Editing a nanobody against a Bacteroidota cyclase

Target, a cyclase from Bacteroidota or one domain of it: MATIILSHDVKDFAAWKPHYDGDSPRREGAGFKQLAVGTDASNPNKVYMIWQGDPKVLEKMLQDPELGAKMKEAGVISKPEVIVINS

Starting nanobody: EVQLQASGGGLVQPGGSLRLSCAASGISLGMYELSWYRQAPGKQREVVATIAWYDGPKYQDSVEGRFTISRDMAKNTVYLQMNSLKPEDTAVYFCNARFTVLRYREYWGQGTQVTVSS

Co-folded model of the target and the binder:
Amino acid sequence: MATIILSHDVKDFAAWKPHYDGDSPRREGAGFKQLAVGTDASNPNKVYMIWQGDPKVLEKMLQDPELGAKMKEAGVISKPEVIVINS
Amino acid sequence: EVQLQASGGGLVQPGGSLRLSCAASGISLGMYELSWYRQAPGKQREVVATIAWYDGPKYQDSVEGRFTISRDMAKNTVYLQMNSLKPEDTAVYFCNARFTVLRYREYWGQGTQVTVSS
Repeated sequence: MATIILSHDVKDFAAWKPHYDGDSPRREGAGFKQLAVGTDASNPNKVYMIWQGDPKVLEKMLQDPELGAKMKEAGVISKPEVIVINS
Repeated sequence: EVQLQASGGGLVQPGGSLRLSCAASGISLGMYELSWYRQAPGKQREVVATIAWYDGPKYQDSVEGRFTISRDMAKNTVYLQMNSLKPEDTAVYFCNARFTVLRYREYWGQGTQVTVSS
């Protein structure tokens, strides 16, 4: 288990958020706990997400052939960044 | 084992067209940044076109308007449509897949020769 920080830019946070929330059963089923989701205080379209979970499971999720299309449909417009915090 | 299999090269006259294909096995390309590179004799390998799922295609100035990079995720394949070919496009063409989310991964296909001569 690790703390995972994810970020990317979106066209519109309000349009993106329902897509993110709708994906919650898949994240929870994969063993991820959401600690936070929101935007940069100075940039309303820079999204940060903080999860707890297994980075190896995240790596498998990132191999989904449809993930990029789903993220683009949700309005993601930059390469996702992922930071894994070892503790 | 991950493999990128590039194909579609050949000999063509100036003004002609070719379509290069690069099929992947062992990985899904859906989250990869995909590129075509080329290397002419005596020159360094250079990027020709790049596409990512989060951003539109990007091209080297010398090929913009003539070349089109695209991807078909159902076939796990990236393409380079090359139109209005010129002798200066003669090179070995290589596909590349780069993944920098969470973990760095990079794969290269074997080259496919494109020769444009009259």

The site on the target runs along a helical stretch from P55 to K72, through the V76–P80 loop, to strand residues V82 and V84. All three of the nanobody's CDR loops reach it. Numbering is sequential along each chain, not by an antibody scheme.

The structures and changes in binding are predictions, not measurements. Each mutant is compared with the reference, the best design so far, and its edits are kept only if it takes that place.

What does S28Y/R105I do to the starting nanobody? Predicted affinity falls. Y28 in CDR1 keeps the serine's contact with target P65 and adds a hydrogen bond to its backbone. In CDR3, I105 only grazes target Q63, whereas arginine formed a salt bridge with target E59. Losing that charge pair may outweigh the new bond, but neither edit is tested alone.

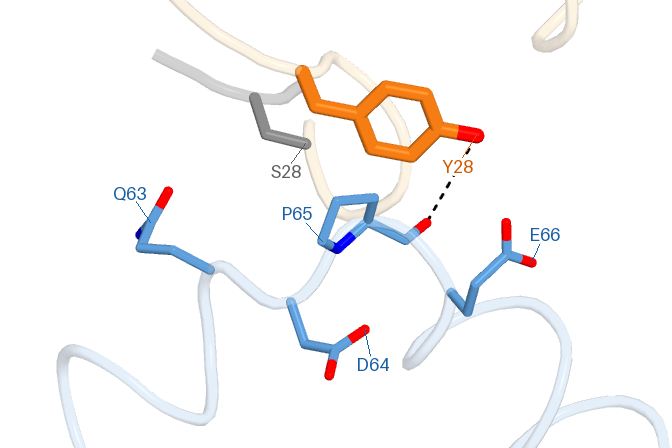
S28Y beside target Q63–E66, with the old side chain gray, the new one orange and the target blue. Only one of the repeated predictions is pictured each time, with dashes for its possible hydrogen bonds; the text follows the consensus of the predictions, so the two can differ.

How does G30S/Y54F fare? It is expected to reduce affinity. S30 rests against target P65, which glycine only brushed, and F54 in CDR2 keeps the tyrosine's contacts with target S78 and K79. Binder W53 gains a backbone hydrogen bond to target K72, but binder S28, M31 and W53 lose target P65, L67 and G68, respectively.

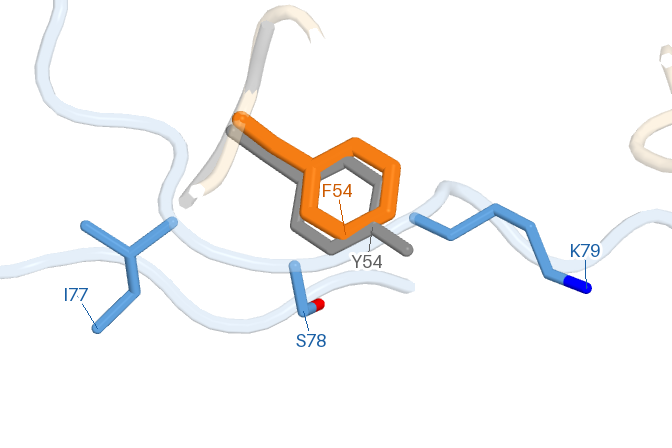
Y54F beside target I77, S78 and K79.

And Y54F/R98K? Predicted binding is reduced. F54 again meets target S78 and K79, and neither arginine nor lysine at 98 steadily touches the target. Binder S28, Y32 and F99 gain target Q63, while S28 loses target P65 and binder L102 loses target L62. The missing hydroxyl is a suspect in both Y54F mutants, though never isolated.

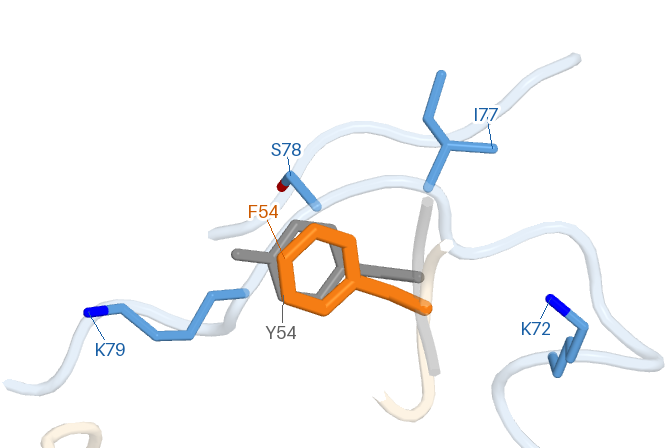
Y54F with target K72 and I77–K79.

What comes of V101I? Predicted affinity rises, and this mutant becomes the reference. The CDR3 side chain touches target L62, K79 and P80 before and after, so isoleucine's extra carbon probably fills the same greasy space more fully.

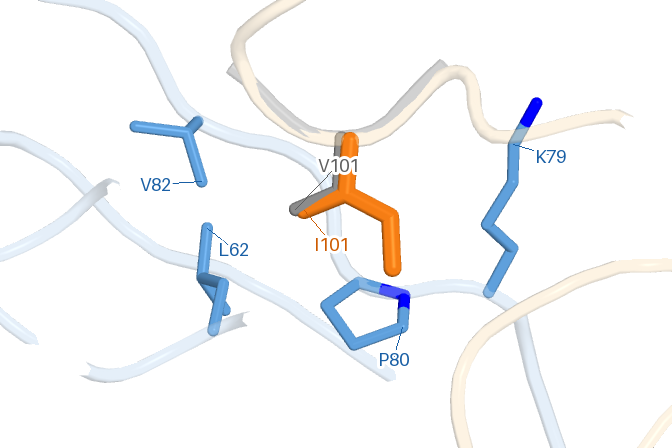
V101I among target L62, K79, P80 and V82.

What is the effect of Y54L? It is expected to reduce affinity sharply. In the new reference, the tyrosine lies along target I77, S78 and K79; leucine trades K79 for K72. Binder G30 and M31 gain contacts, but W53 loses target V76 and L102 loses target L62. A branched side chain may cover this loop less well than a flat ring.

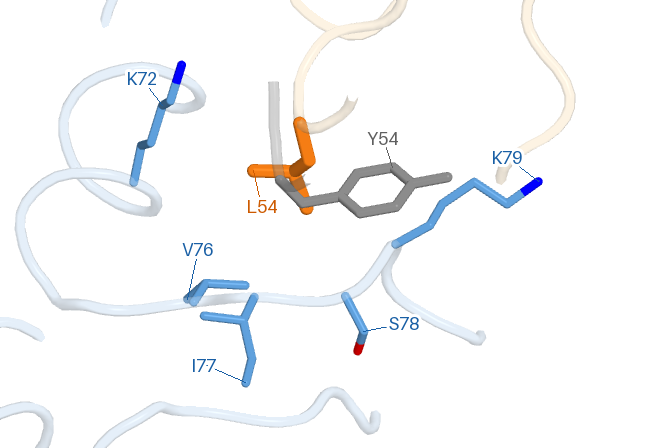
Y54L with target K72 and V76–K79.

What about Y54S? Predicted affinity drops steeply. Serine keeps target S78 and hydrogen-bonds to the backbone of K79, but no longer reaches I77. CDR1 contacts rearrange, and binder L102 again loses target L62. A hydroxyl apparently cannot replace the ring's surface.

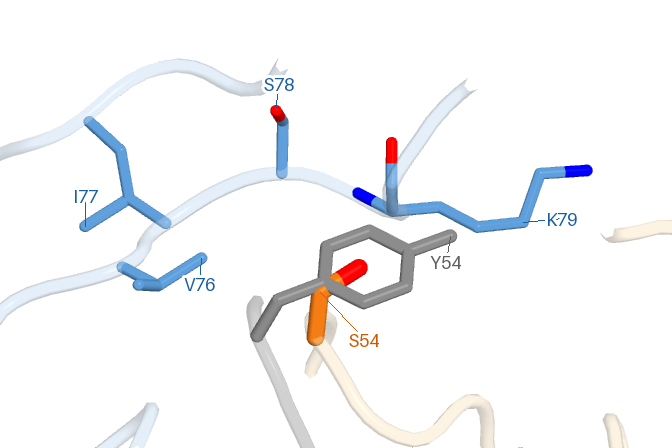
Y54S beside target V76–K79.

How does M31S compare? Predicted binding is reduced. The CDR1 methionine lies against target L62 and L67, whereas serine touches Q63 and hydrogen-bonds to its backbone. Binder W53 and F99 gain contacts, but L102 loses target L62. Uncovering the leucines probably costs more than the polar contact returns.

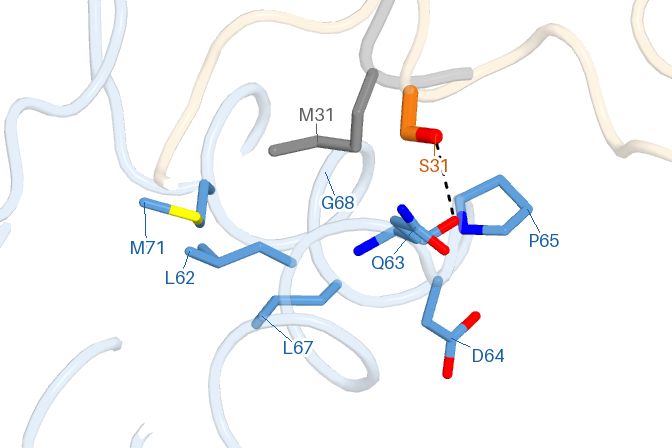
M31S with target L62–P65, L67, G68 and M71.

What happens with R103L? Predicted binding is essentially unchanged, and arginine stays. Leucine still rests against target E59 but cannot form the salt bridge, which suggests this particular charge pair adds little overall.

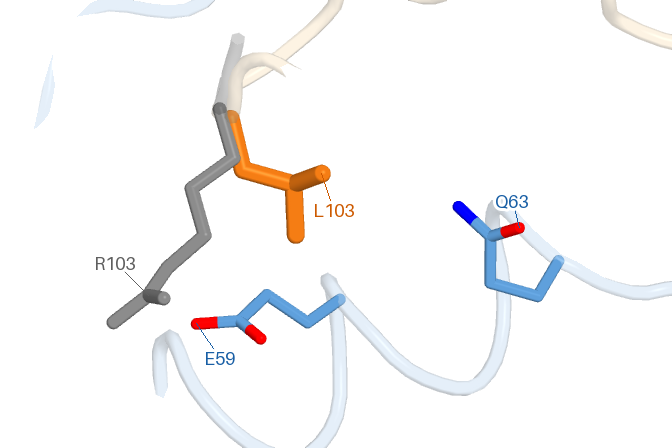
R103L beside target E59 and Q63.

Where does S28W/L102Y lead? Predicted affinity falls a long way. W28 touches target P65, as serine did. L102 nestles among target L58, E59, L62 and V82, but tyrosine loses both leucines and reaches P55 and V84 instead. The ring may be too bulky for that hollow, although W28 could share the blame.

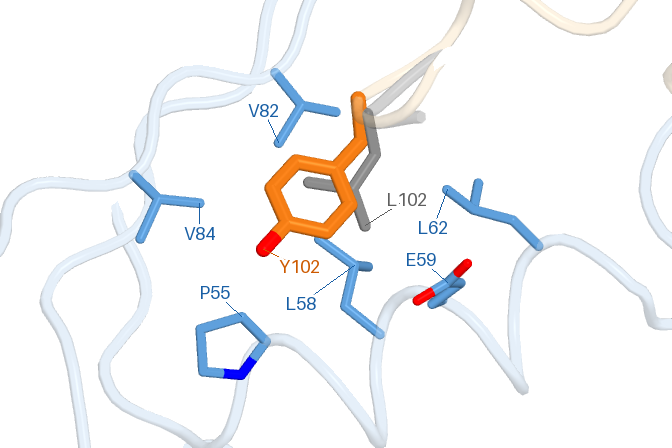
L102Y among target P55, L58, E59, L62, V82 and V84.

What does F99I/R103Y bring? It is expected to enhance affinity, and both edits join V101I in the reference. I99 only skims target L62, which phenylalanine pressed against. Y103 gives up the salt bridge but still touches target E59, reaches L62 and hydrogen-bonds to Q63. A ring tipped with a hydroxyl plausibly suits this partly greasy, partly polar surface, though the edits cannot be credited separately.

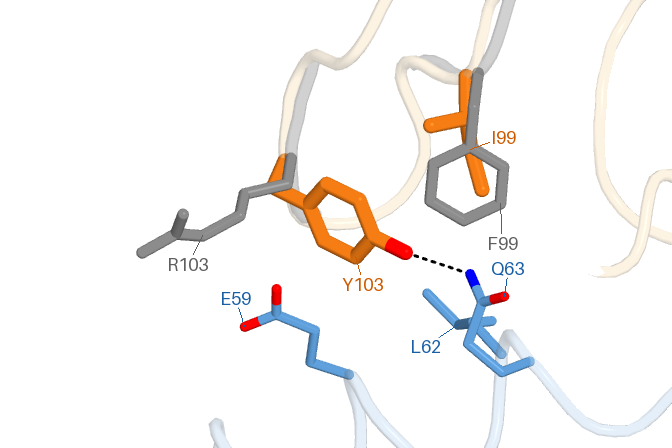
R103Y and F99I with target E59, L62 and Q63.

How does Y54T/I101F turn out? Predicted binding is greatly reduced. The mutant cannot be placed reliably on the target, so its contacts are unknown. It may lose cover over target S78 and K79 while crowding the space by L62 and P80.

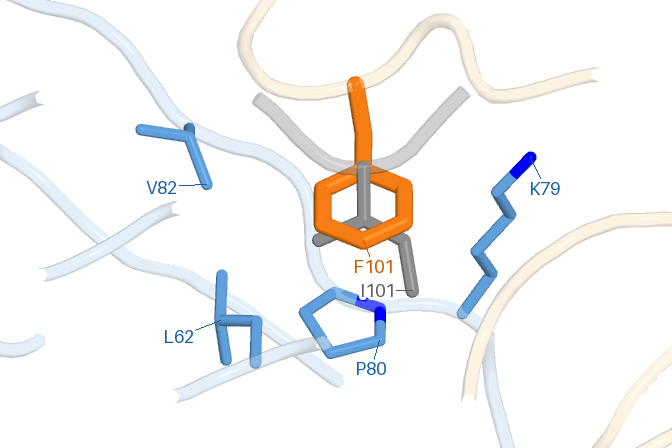
I101F with target L62, K79, P80 and V82.

What follows from I101V/Y103T? Predicted affinity falls. Valine keeps isoleucine's partners, while T103 retains target E59 but loses L62 and the hydrogen bond to Q63. Binder M31 and Y54 pick up target M71 and I77, respectively. Both smaller side chains may contribute to the decline, and valine has already trailed isoleucine in a direct comparison.

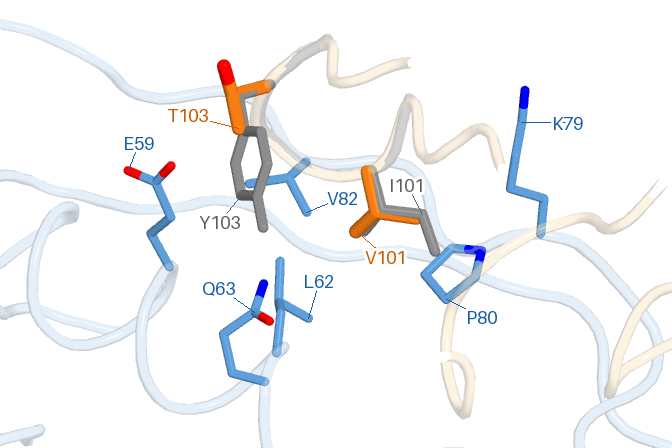
I101V and Y103T with target E59, L62, Q63, K79, P80 and V82.

And E33D/Y54Q? This pair is expected to reduce affinity substantially, and no dependable binding arrangement emerges. E33 in CDR1 has no lasting target contact in the reference, so removing the ring from target S78 and K79 is the likelier cause, though unproven.

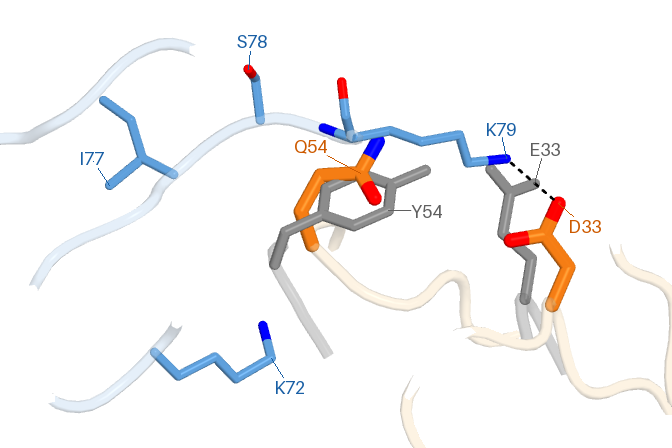
Y54Q and E33D with target K72 and I77–K79.

What is the result of Y54N/Y103H? Predicted affinity plunges, and the complex is too uncertain to read. The edits replace the tyrosines that cover target S78 and K79 on one side and E59, L62 and Q63 on the other; either loss could matter.

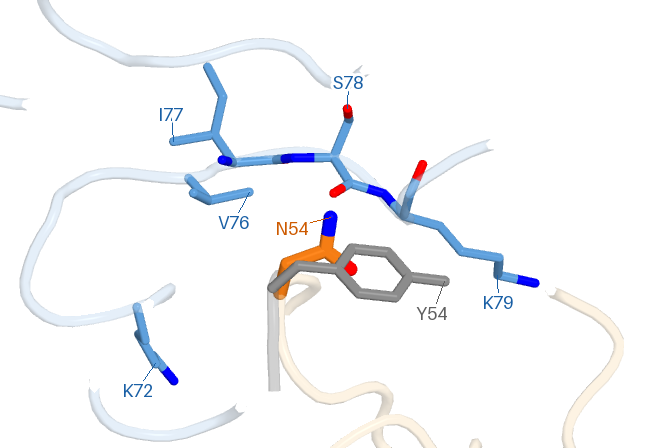
Y54N with target K72 and V76–K79.

What does Y54W do? Predicted binding is improved, and the edit is carried into the reference. Tryptophan lies against target S78 and K79, as tyrosine did, and binder W53 gains target K72. The broader ring probably covers the loop better, and its NH retains a polar group that phenylalanine lacks.

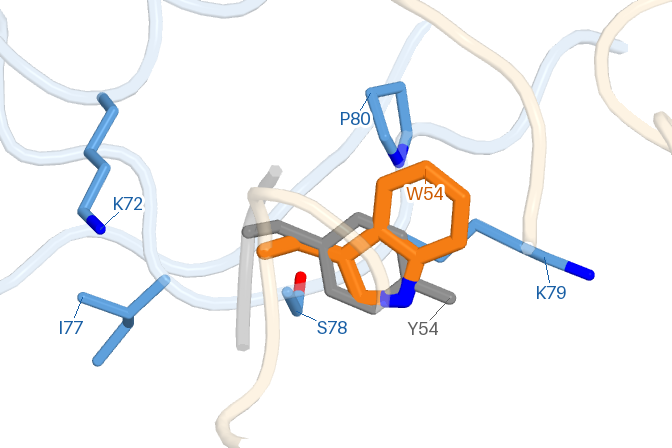
Y54W with target K72 and I77–P80.

How about I101T? It is expected to reduce affinity. Threonine keeps target L62 and P80 and hydrogen-bonds to the P80 backbone, but loses K79. The new bond seems a poor exchange for hydrophobic bulk.

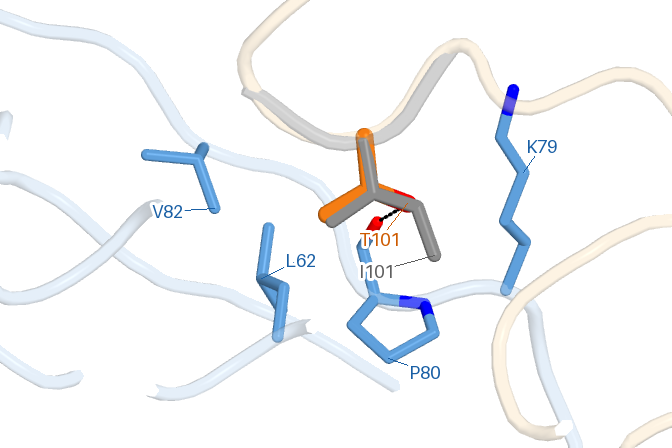
I101T among target L62, K79, P80 and V82.

Which design is best overall? The one carrying Y54W/F99I/V101I/R103Y, whose predicted affinity is far above the start's and whose interface is modelled with confidence.

Final nanobody: EVQLQASGGGLVQPGGSLRLSCAASGISLGMYELSWYRQAPGKQREVVATIAWWDGPKYQDSVEGRFTISRDMAKNTVYLQMNSLKPEDTAVYFCNARITILYYREYWGQGTQVTVSS

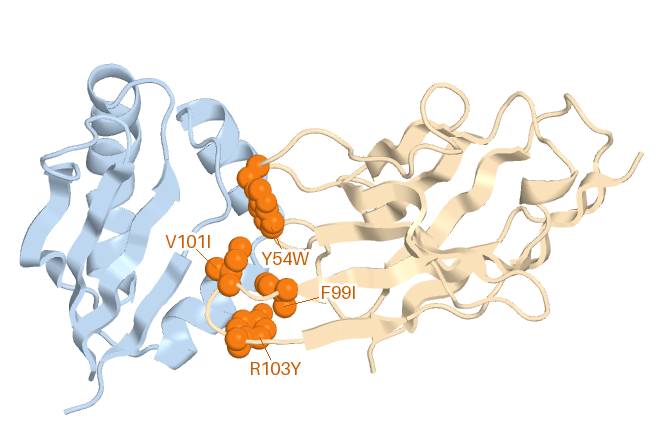
The whole final complex, with the target pale blue, the binder pale orange and the side chains that differ from the start as orange spheres.

What does this target want from a binder? The predictions favor hydrophobic cover around target L62, supplied by methionine at binder position 31, isoleucine at 101 and leucine at 102. They favor a large aromatic at 54, ideally tryptophan, against target S78 and K79. Tyrosine at 103, tested together with I99, spans target E59, L62 and Q63, and a positive charge there appears dispensable.

Binder W53, against target G68, M71, K72, V76 and P80, and T100, hydrogen-bonded to target K79, also carry the modelled interface, but neither is varied. S28 stays small beside target Q63 and P65.

The predictions argue against non-aromatic residues at 54 and against trading hydrophobic contact for a lone hydrogen bond at 31 or 101. Rings at 28, 101 and 102 also look unpromising, though each is seen only alongside another edit.